The starting design was a 92-residue minibinder set against a nuclear transport factor 2 family protein from Actinomycetota.

Target sequence: MSEQNVQLFQKAYDAFNRRDVEANLALMDDDVEGVPRVAAIESSYHGHEGTRRWWKDLLDAFPDMTAEVGEVRELGDVTVGAVHLRGRGAGSDIPSDQRVWQVCRWRHGKCIWWGIFDAQDEALKAVGLGE

Starting binder: MVSEKDKKALIELFSAIKISVKSGIEFEEVKKVLKKYFDYFKKNGISLNADFNPEKKFYYVLLSTKKKSLSLKVKAGSDFEKYLEKALKVLE

Predicted structure:
């Protein structure tokens, strides 16, 4: 059971890399709340509609972005994953290579909250598991 | 320790961004600064990029090392000196 959330984390990113938004949404709660950083227009994105807007905002800025999932830690109903984002800015033509940490909180096989952080310790603090 | 070249590159970048966002126009100088320092940062394992959002009139500034990253929205009202300090700390 605990390893299931790690697999769901990977499946969500596999769906992103295929541009399969429906497969990603199948892993998202109807009321999911997402707090991105890279290419974010809004401070947060709510529900399936918000998730579609997040994908649009991200891919408008970085049309060729891909994500490589590194180590994923499972801490109760939370996963904290290292993610290596690579892509070119749509306007700049300069490659970006961004290392972030994504937290996902899971309930009944669905993500109910996710956030992206600049460092692992910030990610852990955000879910009360820091230090 | 942040090198003198690291400081110069970030100062040049944020100076160009400041002019661009205050005018509301994307300046080619921002891209020229990024290209000028691209190989230098790449050799040091550093990714530095800035991309303009013409509708909202800001830059996404993305900086990443192997240890830390930073994502900033830089607009006309931003505290450029504070953002420069944050970027320098990522390179420390």
């Amino acid at each position: 059971m605990s390893e299931q959330n790690v697999q769901l984390f990977q499946k969500a990113y596999d769906a992103f890399n295929r541009r399969d938004v429906e497969a990603n949404l199948a892993l998202m709660d109807d009321d999911v709340e997402g707090v991105p950083r890279v290419a974010a227009i809004e401070s947060s994105y709510h529900g399936h509609e918000g998730t579609r807007r997040w994908w649009k905002d991200l891919l408008d800025a970085f049309p060729d972005m891909t994500a490589e999932v590194g180590e994923v830690r499972e801490l109760g109903d939370v996963t904290v994953g290292a993610v290596h984002l690579r892509g070119r800015g749509a306007g700049s033509d300069i490659p970006s290579d961004q290392r972030v940490w994504q937290v996902c909180r899971w309930r009944h096989g669905k993500c109910i909250w996710w956030g992206i952080f600049d460092a692992q310790d910030e990610a852990l603090k955000a879910v009360g598991l820091g230090e | 320790m942040v090198s003198e070249k690291d400081k110069k590159a970030l100062i040049e970048l944020f100076s160009a961004i400041k002019i661009s966002v205050k005018s509301g126009i994307e300046f080619e100088e921002v891209k020229k600064v990024l290209k000028k320092y691209f190989d230098y940062f790449k050799k040091n394992g550093i990714s530095l990029n800035a991309d303009f959002n013409p509708e909202k009139k800001f830059y996404y500034v993305l900086l990443s090392t192997k240890k830390k990253s930073l994502s900033l929205k830089v607009k006309a009202g931003s505290d450029f000196e504070k953002y420069l300090e944050k970027a320098l700390k990522v390179l420390e």

The binder's second helix and first strand met the target's G89–D97 stretch. Binder L34, K35 and F38 covered target I94 and P95, while binder S47, N49 and D51 supplied hydrogen bonds. The binder's second and third strands bonded to target Q98 and R99 and reached the target loop at R37–I41.

All structures and binding effects described here were predicted by computation, not established by experiment. Every mutation was made in the binder, and each variant was compared with its parent, the best design up to that point.

## Variant 1: N49A

N49A weakened predicted binding. The asparagine, in the first strand, had hydrogen-bonded to target S92, S96 and the backbone of I94. Alanine's methyl group cannot make those bonds, which may explain why the variant had no reliable placement on the target.

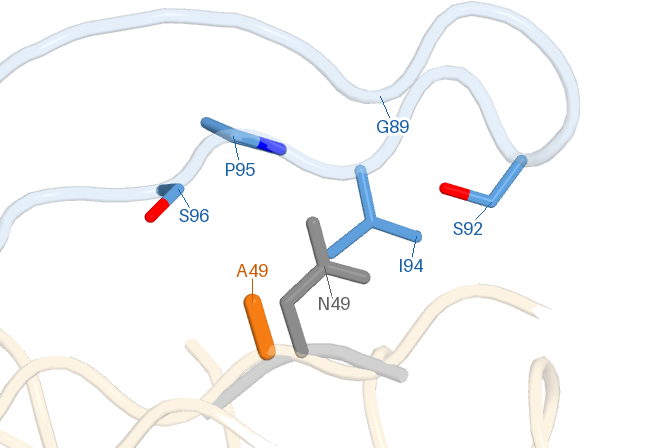
N49A beside target S92, I94 and S96, with the old side chain gray, the new one orange and target residues blue. Here and below, any dashes link polar atoms that lie close in one sampled model; the description keeps to bonds found in a majority of the models.

## Variant 2: L72A

With L72A, predicted affinity fell. This third-strand leucine had made no consistent contact with the target, yet shortening it left the binding geometry uncertain. The contacts offered no explanation.

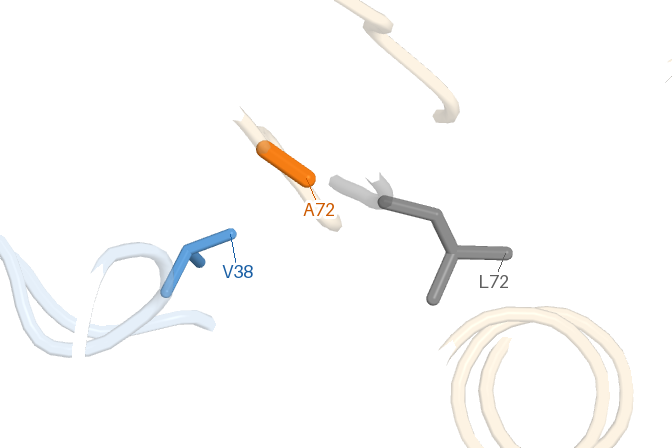
L72A with target V38.

## Variant 3: K66E+S69Y

K66E+S69Y ranked lower, with no dependable docked arrangement. Binder K66, in a loop, had only grazed target R99, whereas S69 had rested against target Q98 and hydrogen-bonded to D118 and the R99 backbone. Tyrosine may have been too bulky there, but its effect could not be separated from the charge reversal.

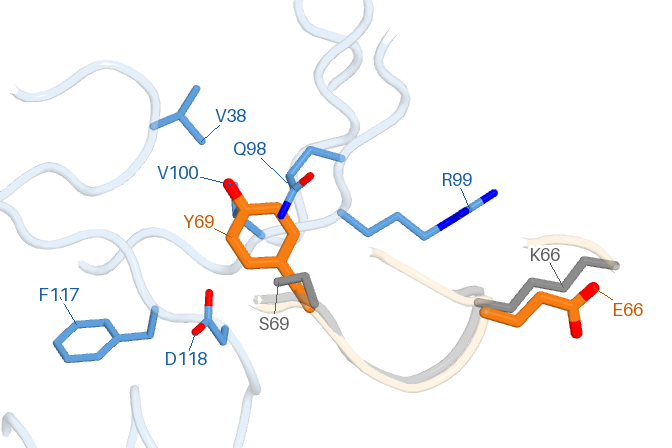
K66E+S69Y laid onto the parent's pose, near target Q98, R99 and D118.

## Variant 4: L63K+S69N

Predicted binding was weaker for L63K+S69N, and the complex was poorly defined. Binder L63, in the second strand, had bonded through its backbone to target Q98. Lysine retains that backbone, so the cause may have been its charged side chain, the loss of serine's compact hydroxyl at 69, or both.

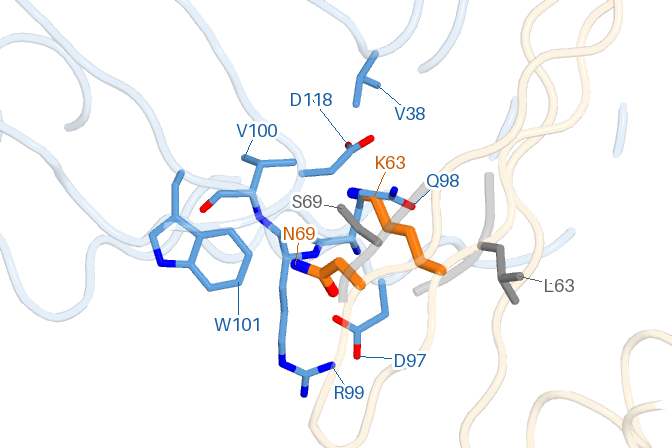
L63K+S69N superposed on the parent's pose, among target Q98, R99 and D118.

## Variant 5: K75Y

K75Y lowered predicted affinity. The loop lysine had no lasting partner on the target, and the tyrosine variant could not be placed with confidence. No specific contact accounted for the decline.

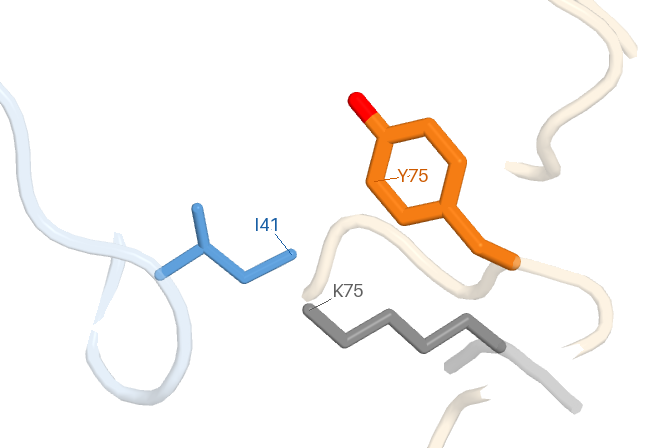
K75Y with target I41.

## Variant 6: S69D+L70P

The S69D+L70P variant ranked lower and lacked a well-defined binding mode. Binder L70 had made a backbone hydrogen bond to target Q98. Proline has no amide hydrogen and distorts strands, while aspartate at 69 could repel target D118. Either might have been responsible, and the starting design remained the parent.

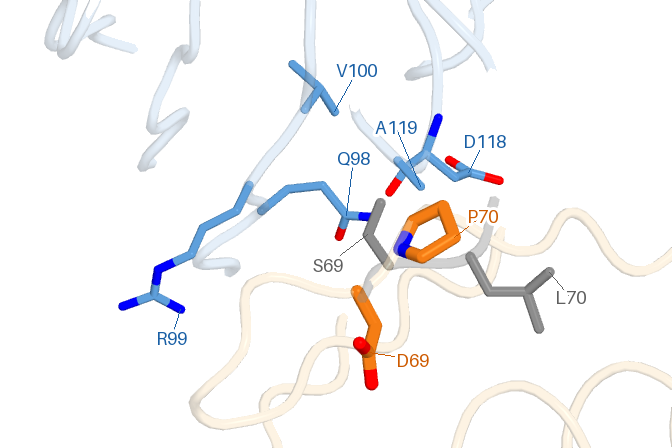
S69D+L70P overlaid on the parent's pose, with target Q98, R99 and D118.

## Variant 7: N49A+D51E

N49A+D51E strengthened predicted binding and became the parent. Binder D51 had bonded to the backbone of target A90 and S92. The longer glutamate kept those bonds, added the G91 backbone and S92 side chain, and reached target A61 and F62. A49 merely brushed target I94 and S96.

Binder F27 now met target G91, and binder K56 formed a salt bridge with target D57, although some contacts with target R37, Q98 and D118 disappeared. Since N49A alone had ranked lower, the gain evidently needed the glutamate, by itself or together with the alanine.

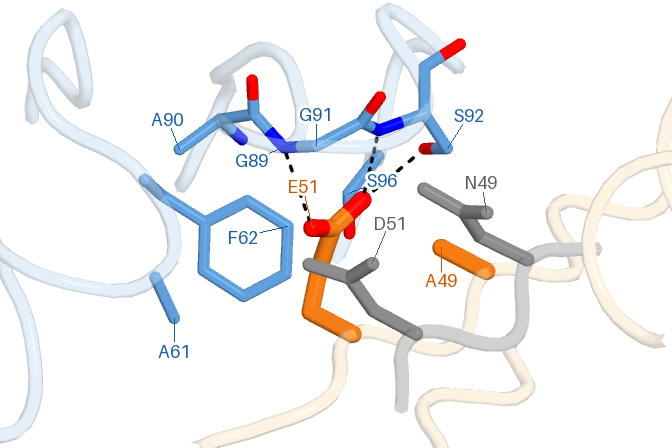
N49A+D51E with target A61, F62, G89–S92 and S96.

## Variant 8: Y37A

Predicted affinity rose with Y37A, which was carried forward. Neither side chain at this second-helix position consistently touched the target, so the effect was presumably indirect. Binder A49 settled against target S96 and the A50 backbone bonded to target S92, while binder E51 lost its contact with target F62 and its bond to A90.

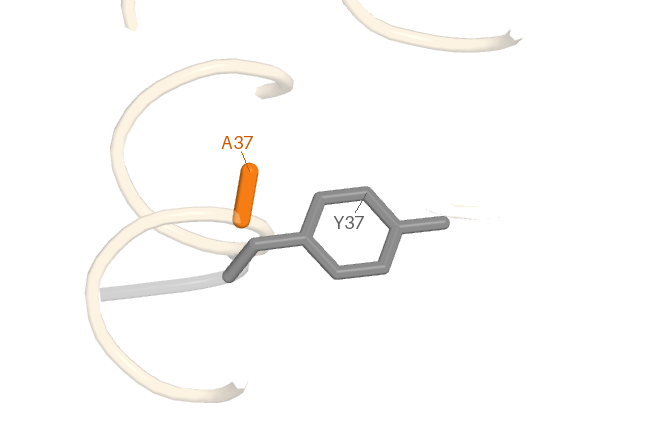
Y37A, with no target residue close enough to be drawn.

## Variant 9: A49N

The reversion A49N made predicted binding much weaker. Asparagine regained its bonds to target S92 and the I94 backbone, but binder K31 and A50 lost contacts with that same serine. The preference at 49 had thus reversed since the start, suggesting that asparagine suited aspartate at 51 but competed with glutamate for room around target S92.

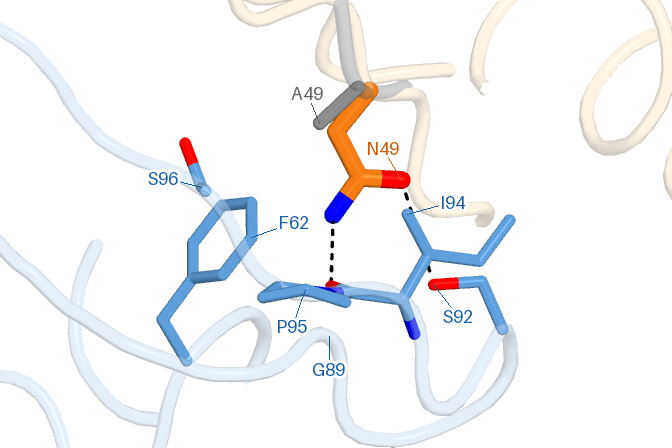
A49N beside target S92, I94 and S96.

## Variant 10: K35R+E51Q

K35R+E51Q ranked far lower, and no convincing complex emerged. Binder K35 had only skimmed target I94, whereas E51 had bonded to target G91 and S92. Glutamine keeps the length but loses the charge and turns one acceptor oxygen into a donor group, plausibly a poor match for backbone amide hydrogens. A contribution from the arginine could not be excluded.

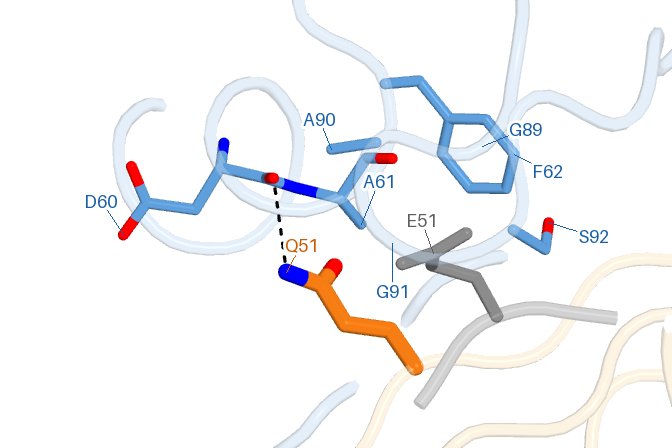
E51Q with target A61, F62 and G89–S92.

## Variant 11: K75Y

On the current parent, K75Y raised predicted affinity and was kept. Where lysine had found no regular partner, the aromatic ring lay against target A40. Binder A49 and E51 also gained contact with target F62, and E51 recovered its bond to the target A90 backbone, though binder F27 and A50 lost contacts with target S92. The same mutation had ranked lower in the starting design, so its value apparently depended on the intervening changes.

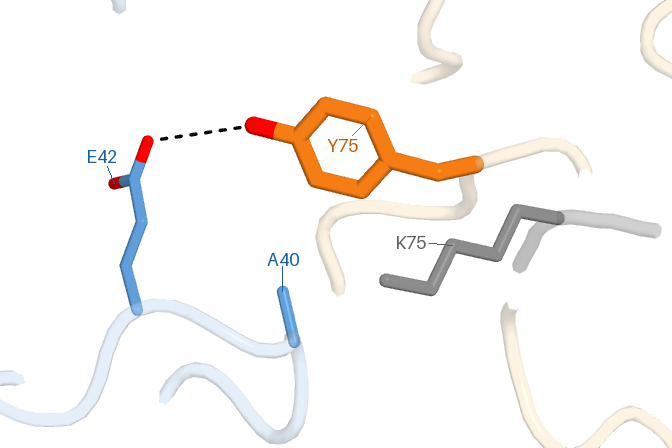
K75Y with target A40 and E42.

## Variant 12: Y60H

Y60H caused a large fall in predicted affinity. This second-strand tyrosine, originally beside target A39 and I41, by now lay across the target helix at D57, L58 and A61. The smaller, more polar histidine kept none of those contacts, and binder A49 and E51 lost touch with target F62. The broad ring probably helped seat both regions.

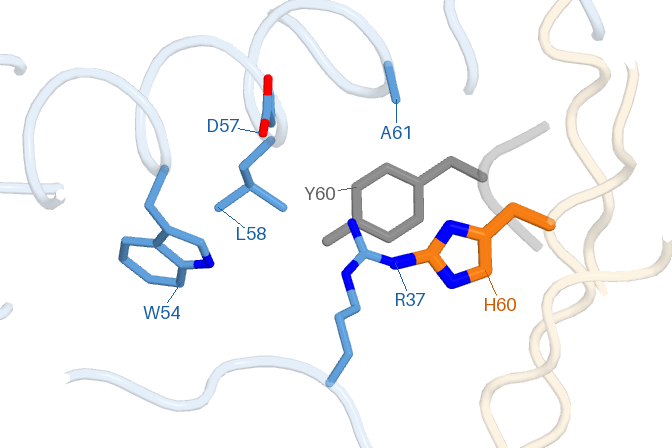
Y60H facing target D57, L58 and A61.

## Variant 13: E51N

Predicted binding was far weaker with E51N, and its placement became unreliable. Glutamate had touched target A61 and F62 while bonding along the target's A90–S92 backbone. Asparagine is both shorter and neutral, so it probably could neither span the site nor accept hydrogen bonds as strongly.

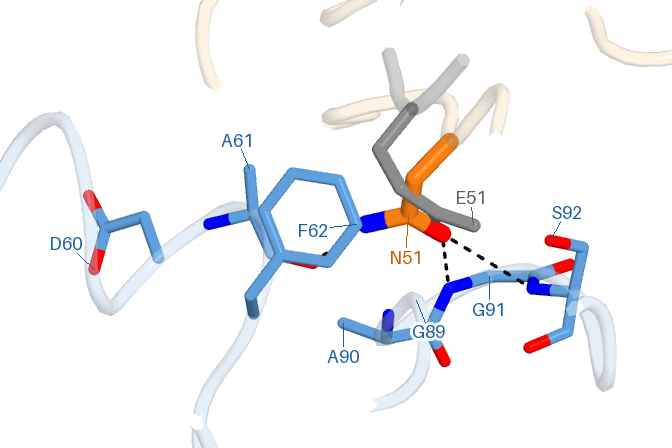
E51N with target A61, F62 and G89–S92.

## Variant 14: A49E

A49E ranked much lower and had no trustworthy pose. Alanine had fitted against target F62 and S96. Glutamate would push a larger, charged group into that space, close to binder E51. Together with the asparagine reversion, this suggested that the position had little room once 51 was glutamate.

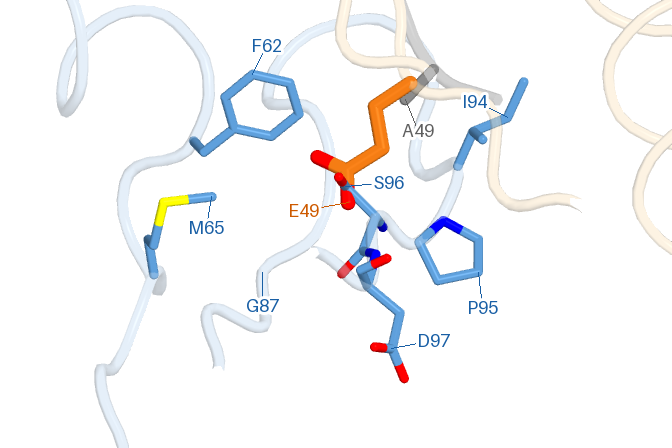
A49E laid onto the parent's pose, among target F62, I94, S96 and D97.

## Variant 15: S47N

With S47N, predicted affinity dropped sharply. The first-strand serine had bonded to the backbone of target D97. Asparagine kept that bond, added one to the target P95 backbone and touched S96, and new contacts appeared elsewhere. However, binder A49 and E51 both lost target F62. The larger side chain may have shifted the strand, trading a close fit for less useful hydrogen bonds.

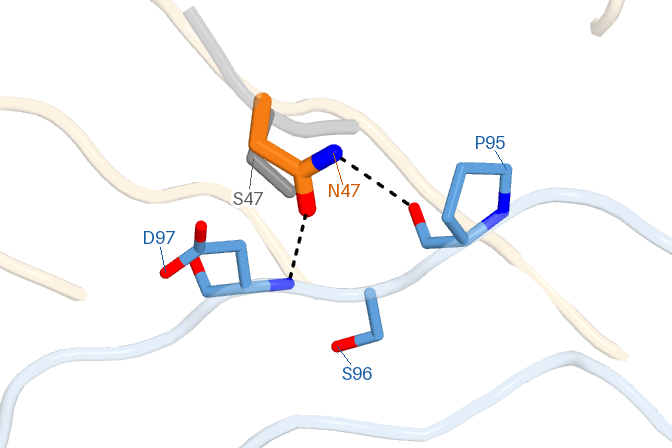
S47N alongside target P95, S96 and D97.

## Variant 16: Y83I

Y83I left predicted binding about the same and was not adopted. The third-helix tyrosine had touched target A39 and bonded to the backbone of A39 and A40. Isoleucine lost these interactions, and binder K73 lost contact with target V38, which suggested that they contributed little overall.

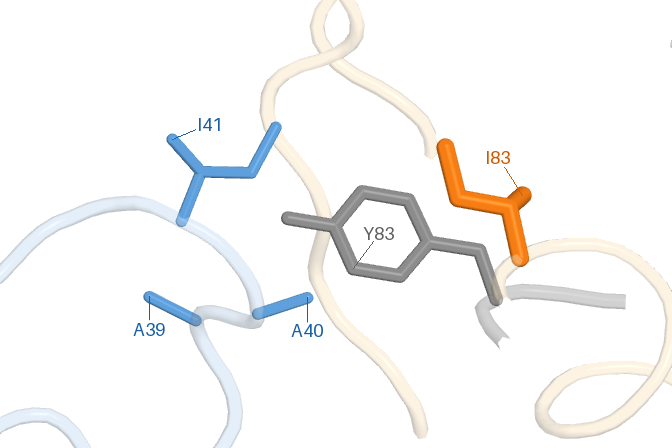
Y83I near target A39, A40 and I41.

## Variant 17: F27G

Predicted binding weakened greatly with F27G. The phenylalanine, in the second helix, had covered target G91, whose lack of a side chain lets a ring approach closely. Glycine left no such contact, binder K31 lost its hold on target G91 and S92, and binder E51 no longer lay against target A90. Glycine may also have loosened the binder's helix.

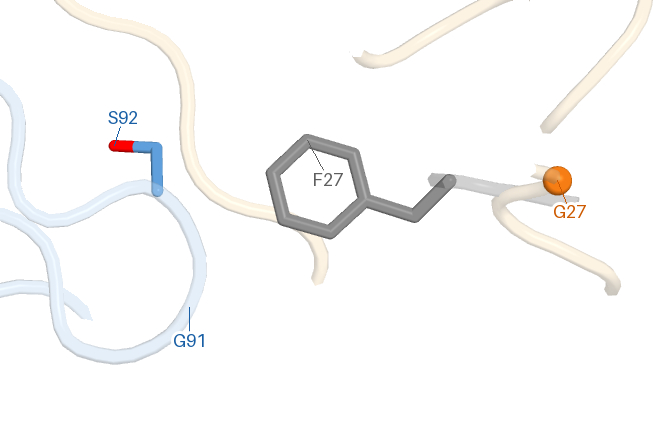
F27G with target G91 and S92.

## Variant 18: L72A

Applied to this parent, L72A ranked higher and was retained, in contrast to its result in the starting design. Leucine and alanine alike only grazed target V38 and A39, but the backbone bond from binder L63 to target Q98 returned. A smaller side chain may have let the strands settle in this arrangement, though the local contacts did not show how.

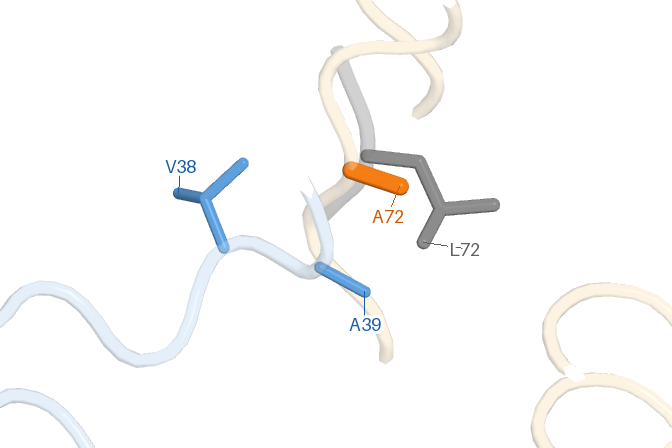
L72A near target V38 and A39.

## Variant 19: S71I

S71I made little difference to predicted affinity, and the parent stood. Serine's hydrogen bond to target Q98 gave way to nonpolar contact with target V38 and Q98, and binder K56 gained contact with target D57. The gains and the loss apparently balanced.

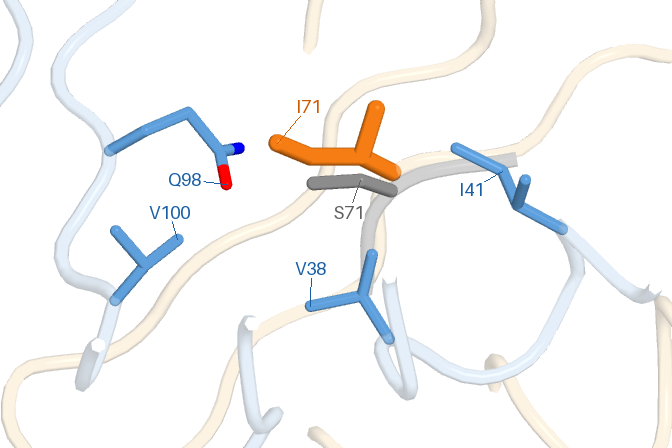
S71I among target V38, I41, Q98 and V100.

## The final design and the target's preferences

The best design was variant 18, which carried Y37A+N49A+D51E+L72A+K75Y. It ranked far higher than the start and had a confidently predicted interface.

Final binder: MVSEKDKKALIELFSAIKISVKSGIEFEEVKKVLKKAFDYFKKNGISLAAEFNPEKKFYYVLLSTKKKSLSAKVYAGSDFEKYLEKALKVLE

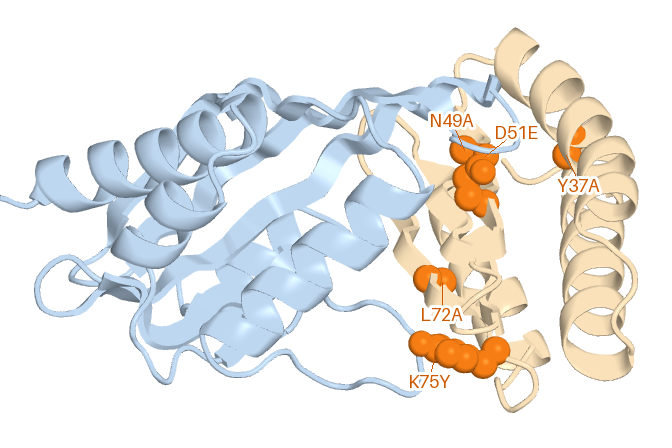
The final complex, with the target pale blue, the binder pale orange and side chains that differ from the start as orange spheres.

The predictions favored an interface centered on the target's G89–S92 segment and neighboring F62. This called for glutamate at binder position 51, with the reach and charge to engage the target backbone, accompanied by a small alanine at 49 and serine at 47. Aromatic rings were favored at binder 27 over target G91, at 60 against the target's D57–A61 helix, and, once the earlier changes were present, at 75 beside target A40.

In the final model, binder L34 and F38 covered the hydrophobic patch at target I94 and P95, binder L63, S64, S69 and L70 bonded to target Q98 or R99, and binder K56 and K73 formed salt bridges with target D57, K73 also pairing with E42. None of these was tested singly. Alanine at binder 37 and 72 seemed to help indirectly, while 71 and 83 tolerated isoleucine.

The predictions argued against enlarging binder 47 or 49 alongside E51, placing a neutral amide at 51, or shrinking the rings at 27 and 60. Every paired change involving binder S69 also ranked lower. Extra hydrogen bonds did not compensate for a disturbed fit, and the preferences at 49, 72 and 75 depended on the rest of the binder.